# Designing a minibinder for a DUF1820 protein

The target is a DUF1820 domain-containing protein from Gammaproteobacteria.

Target sequence: MSVMAVEEPIYRVVFVNQDKVYELYVRHVYQSDLWGFLELEGFVFGSRTELLVDPSEEKLRQQFGEVKRTYVPMHAVIRIDEVRQSGVAKISEAKGTITPFPVMPPKKST

Starting binder: SAILERAYEGLFETLRSELRRGGAPELVRRLEASFRRFKREVAAGDEDAFQRFFFDMVAIRAEFAALQ

A model of the two together, with the target as the first chain:
């Protein structure tokens, strides 16, 4: 059998950075030689010829459009999924989201 | 996610190898116990399992650095 499927996987990565939740689509996820980090490579964004322009995705395109590779602390990553198609990249506020840091001050009742 | 779980297993394997090369068998035993707990917690759907395991590994790594 000589027919090959020509579908390259796309990964949806969700992570927290500076109290914001990023949802990005990339072609490669590597475990970094720097212990505790993932490397994200090959960012995928929608075509600008689409009818709907998402302001959140446009901001991310400006931020990551020329980035070859970025490093994300693994403890900041919420989930990684292999997906068949890219979706709309998003950035939103993480208020109330679980922090990736190890030690929180004890909660005090008032 | 299965992909994130495998990434954490990679961290574990790398750290375990470093501890073994560094002659820290007590830290290896502690790391392996933490890994077994992690696998049980993930199987039980504990949403905090990843964070807990990561911080366990950070603590072990810091202790190992102090022994060097």
């Amino acid at each position: 059998m000589s027919v090959m499927a020509v579908e390259e996987p796309i990964y949806r990565v969700v992570f927290v950075n500076q109290d914001k939740v990023y949802e990005l689509y990339v072609r490669h996820v590597y475990q970094s030689d720097l212990w505790g980090f993932l490397e994200l490579e090959g960012f995928v964004f929608g075509s600008r010829t689409e009818l709907l322009v998402d302001p959140s995705e446009e901001k991310l395109r400006q931020q990551f459009g020329e980035v070859k590779r970025t490093y994300v602390p693994m403890h900041a990553v919420i989930r990684i999924d292999e997906v068949r198609q890219s979706g709309v990249a998003k950035i939103s506020e993480a208020k109330g989201t679980i922090t990736p840091f190890p030690v929180m001050p004890p909660k005090k009742s008032t | 996610s299965a992909i994130l779980e495998r990434a954490y297993e990679g961290l574990f394997e790398t750290l375990r190898s470093e501890l073994r090369r560094g002659g820290a068998p007590e830290l290896v035993r502690r790391l392996e116990a933490s890994f077994r707990r992690f696998k049980r917690e993930v199987a039980a759907g504990d949403e905090d399992a990843f964070q807990r395991f990561f911080f366990d590994m950070v603590a072990i790594r810091a202790e190992f650095a102090a022994l060097q």

All structures and binding outcomes here are computed predictions, not measurements.

## Trial 1: L11W+V58M

Problem: Would L11W+V58M in the binder be a gain or a loss for binding?

Solution: A large predicted loss, so the starting design remains the reference, the best so far. Binder L11, in helix 1, rests against target W35, G36 and M74 and makes a backbone hydrogen bond to W35, which binder V58 in helix 3 only grazes. The variant cannot be placed reliably on the target. Tryptophan may crowd the leucine's site, but the two changes cannot be separated.

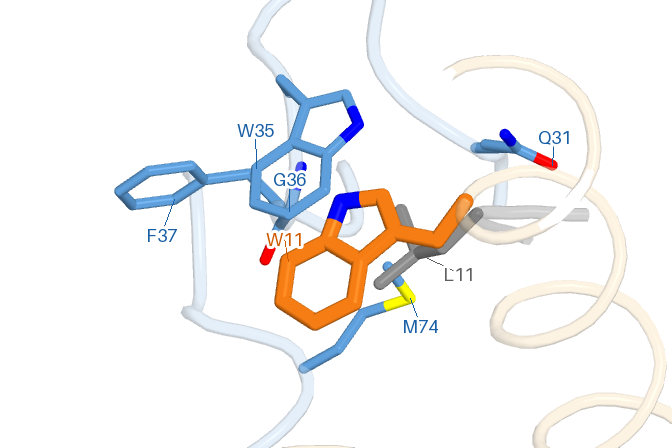
L11W beside target Q31, W35, G36 and M74, with the old side chain gray, the new one orange and target residues blue. In every panel, a dashed line is a polar contact in that particular model; the text goes by what most predictions agree on, which may be fewer bonds.

## Trial 2: Q51E+R61H

Problem: Could you say whether Q51E+R61H is favourable for binding?

Solution: No, it is predicted to be strongly unfavourable, and the reference stays. In helix 3, binder Q51 brushes target T99 and F101, while binder R61 lies against target W35. The variant has no dependable pose. Histidine may poorly replace arginine's long reach along the tryptophan ring, though the new negative charge could also matter.

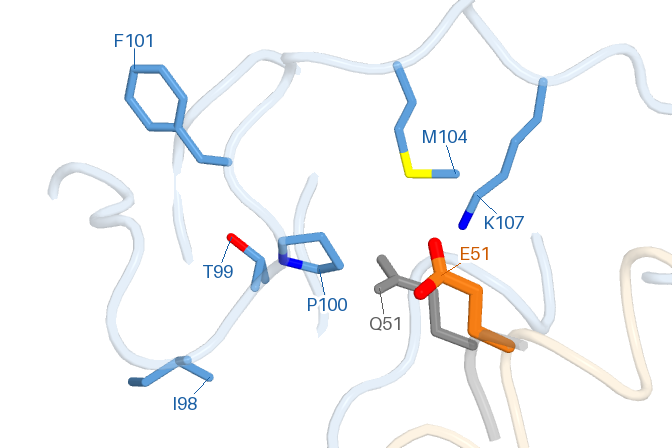
Q51E with target T99, P100, F101 and K107.

## Trial 3: G10Q

Problem: In your opinion, does G10Q push affinity up or down?

Solution: Neither direction, the prediction suggests, so the change is not kept. Glycine and glutamine at this helix 1 position both only skim target Q31, so the added side chain finds little to hold. Elsewhere, binder F55 loses its contact with target F101 at no evident net cost.

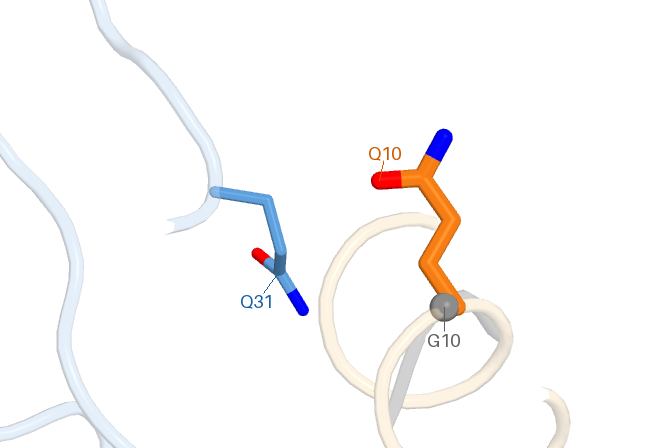
G10Q next to target Q31.

## Trial 4: G10R+V58A

Problem: What is the binding outcome of G10R+V58A?

Solution: A predicted improvement, and both changes enter the reference. Binder position 10 still only grazes target Q31, as position 58 does target W35. Elsewhere, binder Q51 gains a hydrogen bond to the backbone of target H75. The contacts at the changed sites do not explain the gain. Arginine and alanine generally suit helices better than glycine and valine, so either might steady the fold.

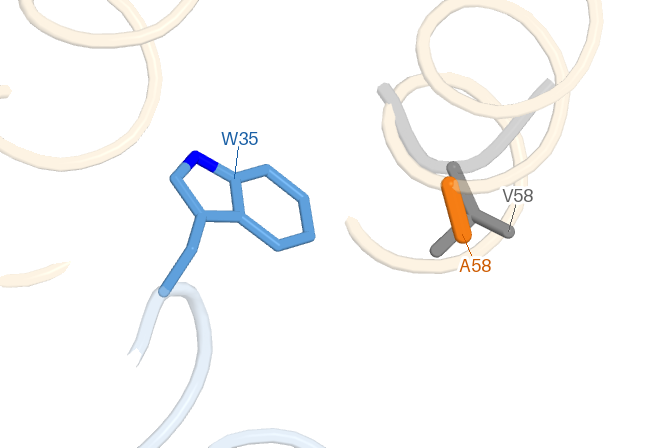
V58A next to target W35.

## Trial 5: R61F

Problem: Would R61F be a gain or a loss for binding?

Solution: A large computed loss, so the reference keeps R61. The arginine leans on target W35, whereas phenylalanine finds no lasting contact. Binder R10 settles against target Q31, but binder Q51 loses its hydrogen bond and binder F54 leaves target G36. A long, flexible, positive side chain seems to meet the tryptophan in a way that a rigid ring cannot.

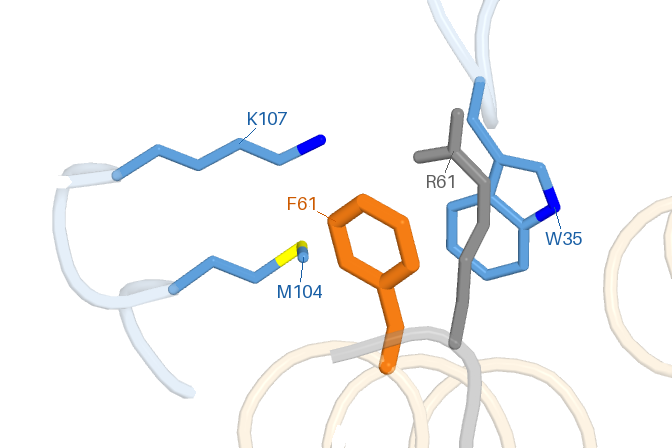
R61F with target W35, M104 and K107.

## Trial 6: L11Y

Problem: Is L11Y a favourable change for binding the target?

Solution: No, it is modelled as highly unfavourable and is dropped. Binder L11 nestles among target W35, G36 and M74, and with tyrosine there no trustworthy pose emerges. This single change suggests that the site suits a compact, branched hydrophobic side chain and has little room for a ring with a polar tip.

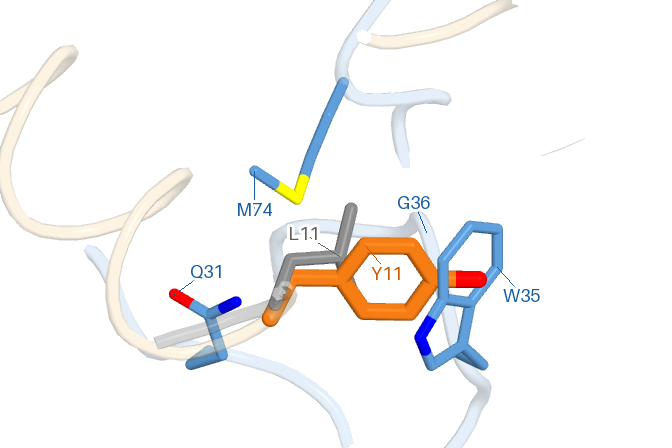
L11Y laid onto the earlier design's pose, with target Q31, W35, G36 and M74.

## Trial 7: A7F+F38W

Problem: Which way does A7F+F38W move affinity, up or down?

Solution: Up, by prediction, and the pair is carried forward. Binder A7 in helix 1 offers only a backbone hydrogen bond to target Q31. F7 instead fits against target V29, Y30, Q31, L38, M74 and I80, a largely hydrophobic patch. Binder position 38, in helix 2, has no stable target contact before or after. Filling the patch is the likelier cause, although an effect of W38 on the fold cannot be excluded.

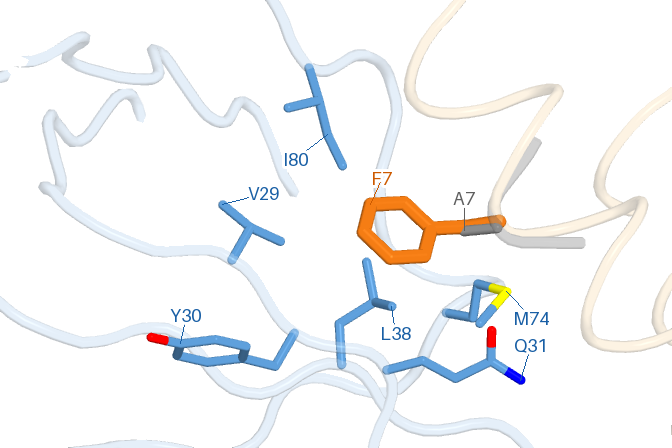
A7F with target V29, Y30, Q31, L38, M74 and I80.

## Trial 8: F54T+Q68N

Problem: What does F54T+Q68N do to binding?

Solution: It brings a large predicted reduction, leaving the reference unchanged. Binder F54 in helix 3 sits against target W35, G36 and H75, while Q68, at the binder's end, has no consistent target contact. The variant's placement is uncertain. Trading a broad aromatic surface for a small polar side chain probably does the damage, though that change is not isolated.

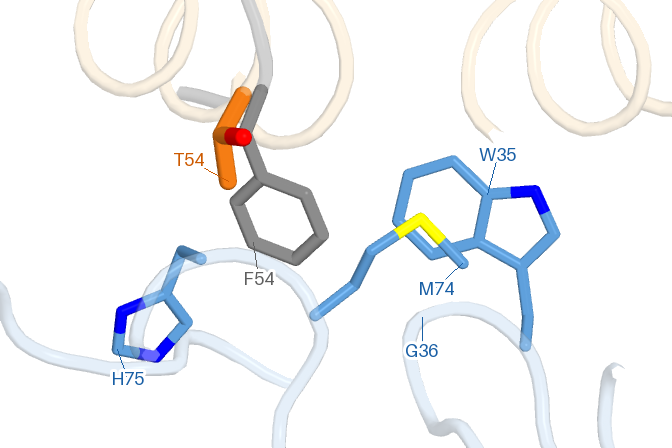
F54T laid onto the earlier design's pose, with target W35, G36, M74 and H75.

## Trial 9: F7L+Q51M

Problem: Would binding gain or lose from F7L+Q51M?

Solution: It is expected to lose, and neither change is kept. Binder L7 makes a backbone hydrogen bond to target Q31, but retains only Q31 and L38 from the patch that F7 covers. Binder M51 trades the hydrogen bond to target H75 for packing against target P100, F101 and P102, and binder R10 gains a hydrogen bond to target Q31. Leucine plausibly underfills the patch, but either change could contribute.

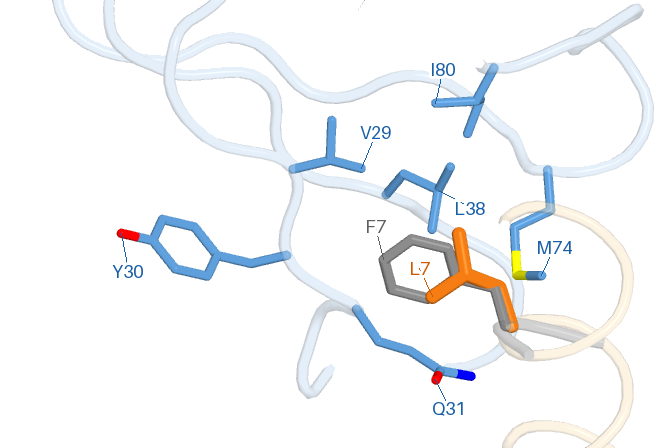
F7L with target V29, Y30, Q31, L38, M74 and I80.

## Trial 10: T14E

Problem: Could you say whether T14E favours binding?

Solution: Yes, it is predicted to be favourable, and it joins the reference. Binder T14 in helix 1 scarcely reaches target Q31 and W35, whereas E14 forms a hydrogen bond to Q31. The longer side chain probably closes the gap, letting its carboxylate accept a hydrogen bond from the glutamine.

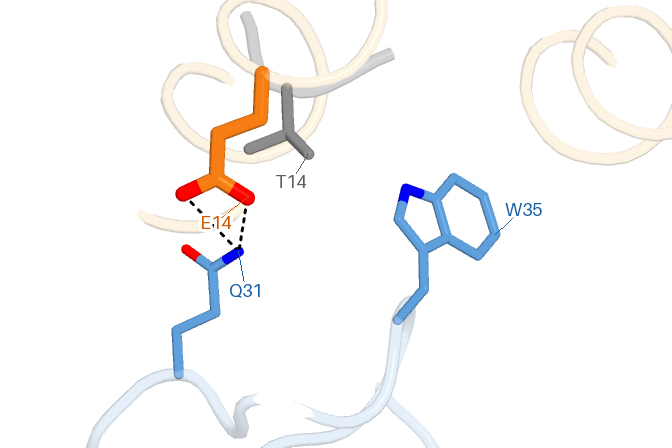
T14E beside target Q31 and W35.

## Trial 11: I3Y+Q51M

Problem: Does I3Y+Q51M push the binder's affinity up or down?

Solution: Far down, as computed, so the reference holds. Binder I3, early in helix 1, tucks against target Y11, I80, D81 and E82. Binder Q51 bonds to the backbone of target H75 and rests on target F101. No convincing pose is found for the variant. Tyrosine may be too bulky for the isoleucine's place, but Q51M could share the blame.

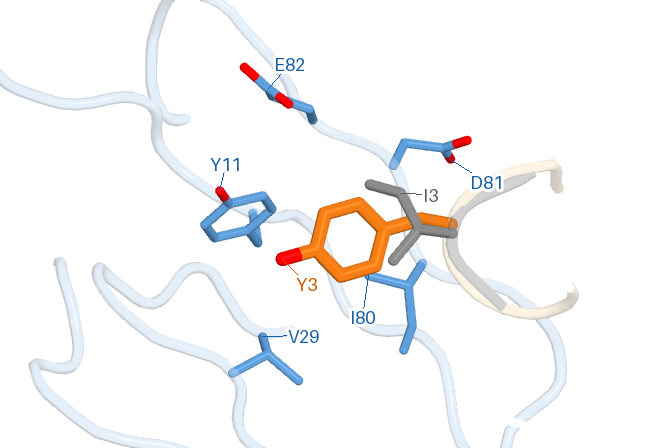
I3Y with target Y11, V29, I80, D81 and E82.

## Trial 12: F54T+R61H

Problem: What is the outcome of F54T+R61H for binding?

Solution: A large modelled reduction, and both changes are discarded. Binder T54 keeps the contact with target H75 but gives up target W35 and G36, while binder H61 still meets W35. Binder L15 gains contact with that tryptophan, but binder A58 loses it, and binder Q51 loses its hydrogen bond. Poorer coverage around target W35 is a reasonable explanation, with each change's share unknown.

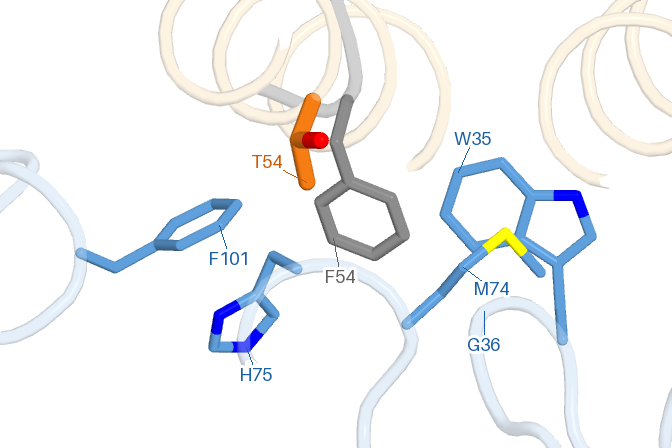
F54T with target W35, G36, M74, H75 and F101.

## Trial 13: Q51Y+R61F

Problem: Is Q51Y+R61F a gain or a loss for binding?

Solution: A large predicted loss, so the reference stands. Binder Y51 reaches target P102 in place of the bond to H75 and the contact with F101, while binder F55 loses its hold on P102. Binder F61 again fails to engage target W35. Since R61F alone is very costly in trial 5, it may well account for this result.

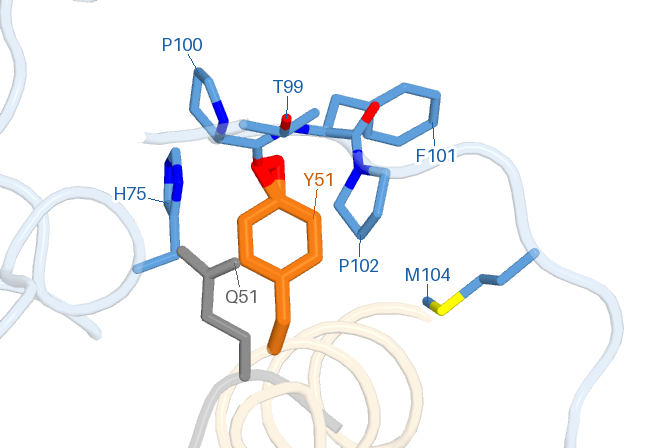
Q51Y with target H75, F101 and P102.

## Trial 14: Q51E+A62D

Problem: Is Q51E+A62D favourable for binding the target?

Solution: It is predicted to be neutral, and is not adopted. Binder E51 gives up the bond to target H75 and the contact with F101. Binder position 62, also in helix 3, has no lasting target contact either way. Binder I3 and F55 lose touch with target E82 and P102, respectively. The contacts do not explain the unchanged outcome. They may be dispensable, which would point to R61H as the likelier problem in trial 2.

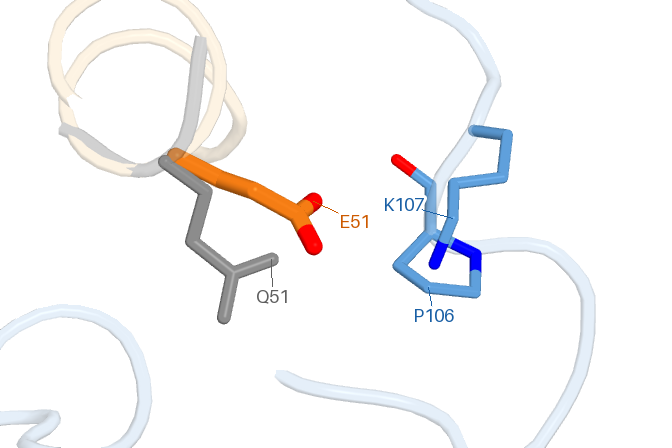
Q51E with the old binder laid onto the new pose, showing target P106 and K107.

## Trial 15: L11E

Problem: Would you expect L11E to send affinity up or down?

Solution: Sharply down in the prediction, so the reference keeps L11. Binder E11 forms hydrogen bonds to target Q31 and W35 and still touches M74, but lacks leucine's packing against W35. Binder F7 also parts from target M74, and binder M57 from target W35. The new bonds apparently cannot repay the cost of placing a charge in a hydrophobic cluster.

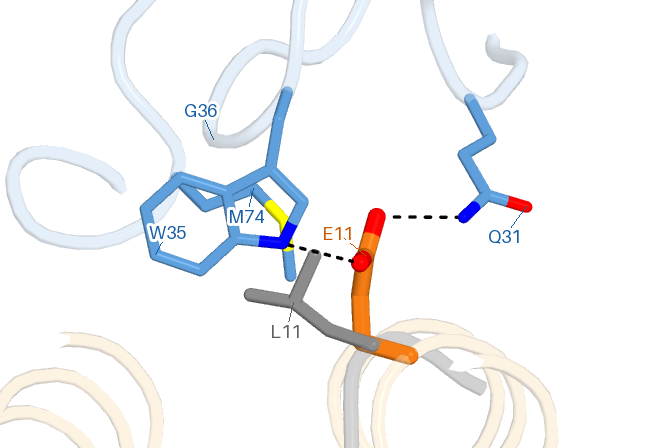
L11E with target Q31, W35, G36 and M74.

## Trial 16: F7S+F54I

Problem: What happens to binding with F7S+F54I?

Solution: A large reduction is predicted, and the reference is retained. The binder loses the F7 ring, which covers the patch around target L38, M74 and I80, and the F54 ring, which meets target W35, G36 and H75. The variant cannot be positioned with confidence. Lost aromatic packing is the probable cause, though either site or both may be responsible.

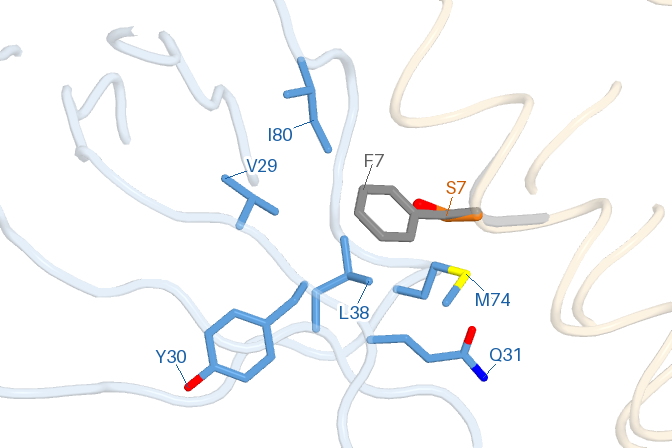
F7S laid onto the earlier design's pose, with target V29, Y30, Q31, L38, M74 and I80.

## The final design and what the predictions favour

The best design overall carries A7F+G10R+T14E+F38W+V58A. It is predicted to bind far better than the start, and its interface is modelled with confidence.

Final binder: SAILERFYERLFEELRSELRRGGAPELVRRLEASFRRWKREVAAGDEDAFQRFFFDMAAIRAEFAALQ

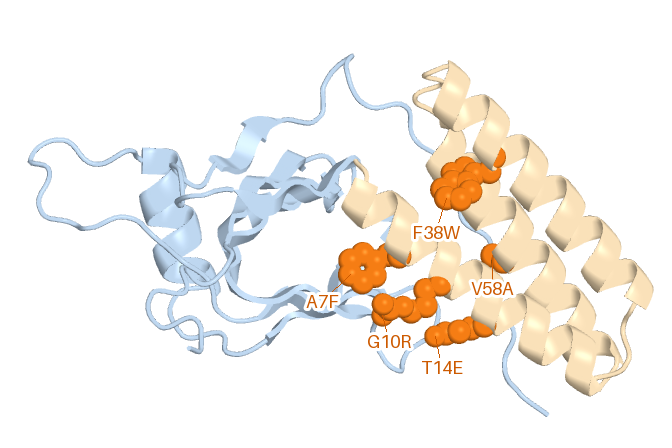
The whole final complex, with the target pale blue, the binder pale orange and side chains that differ from the start as orange spheres.

The predictions favour a hydrophobic face on binder helix 1, with phenylalanine at position 7 to cover the patch around target L38, M74 and I80, and leucine at 11 against target W35 and M74. Beside this face, glutamate at 14 supplies a hydrogen bond to target Q31, which binder R10 also touches. Isoleucine at 3 appears worth keeping. Binder S1, L4 and Y8 contact the target too, but alternatives are untested.

On helix 3, the predictions favour surrounding target W35 with binder F54, M57, A58 and R61. The case for arginine at 61 includes a single change, while that for an aromatic ring at 54 rests on paired changes. Binder Q51 and its hydrogen bond seem less essential.

The changes to avoid, by these predictions, are bulky rings or a negative charge at binder position 11, phenylalanine and probably histidine at 61, probably smaller side chains at 7 and 54, and possibly tyrosine at 3. A new hydrogen bond looks most useful when it leaves the hydrophobic packing intact.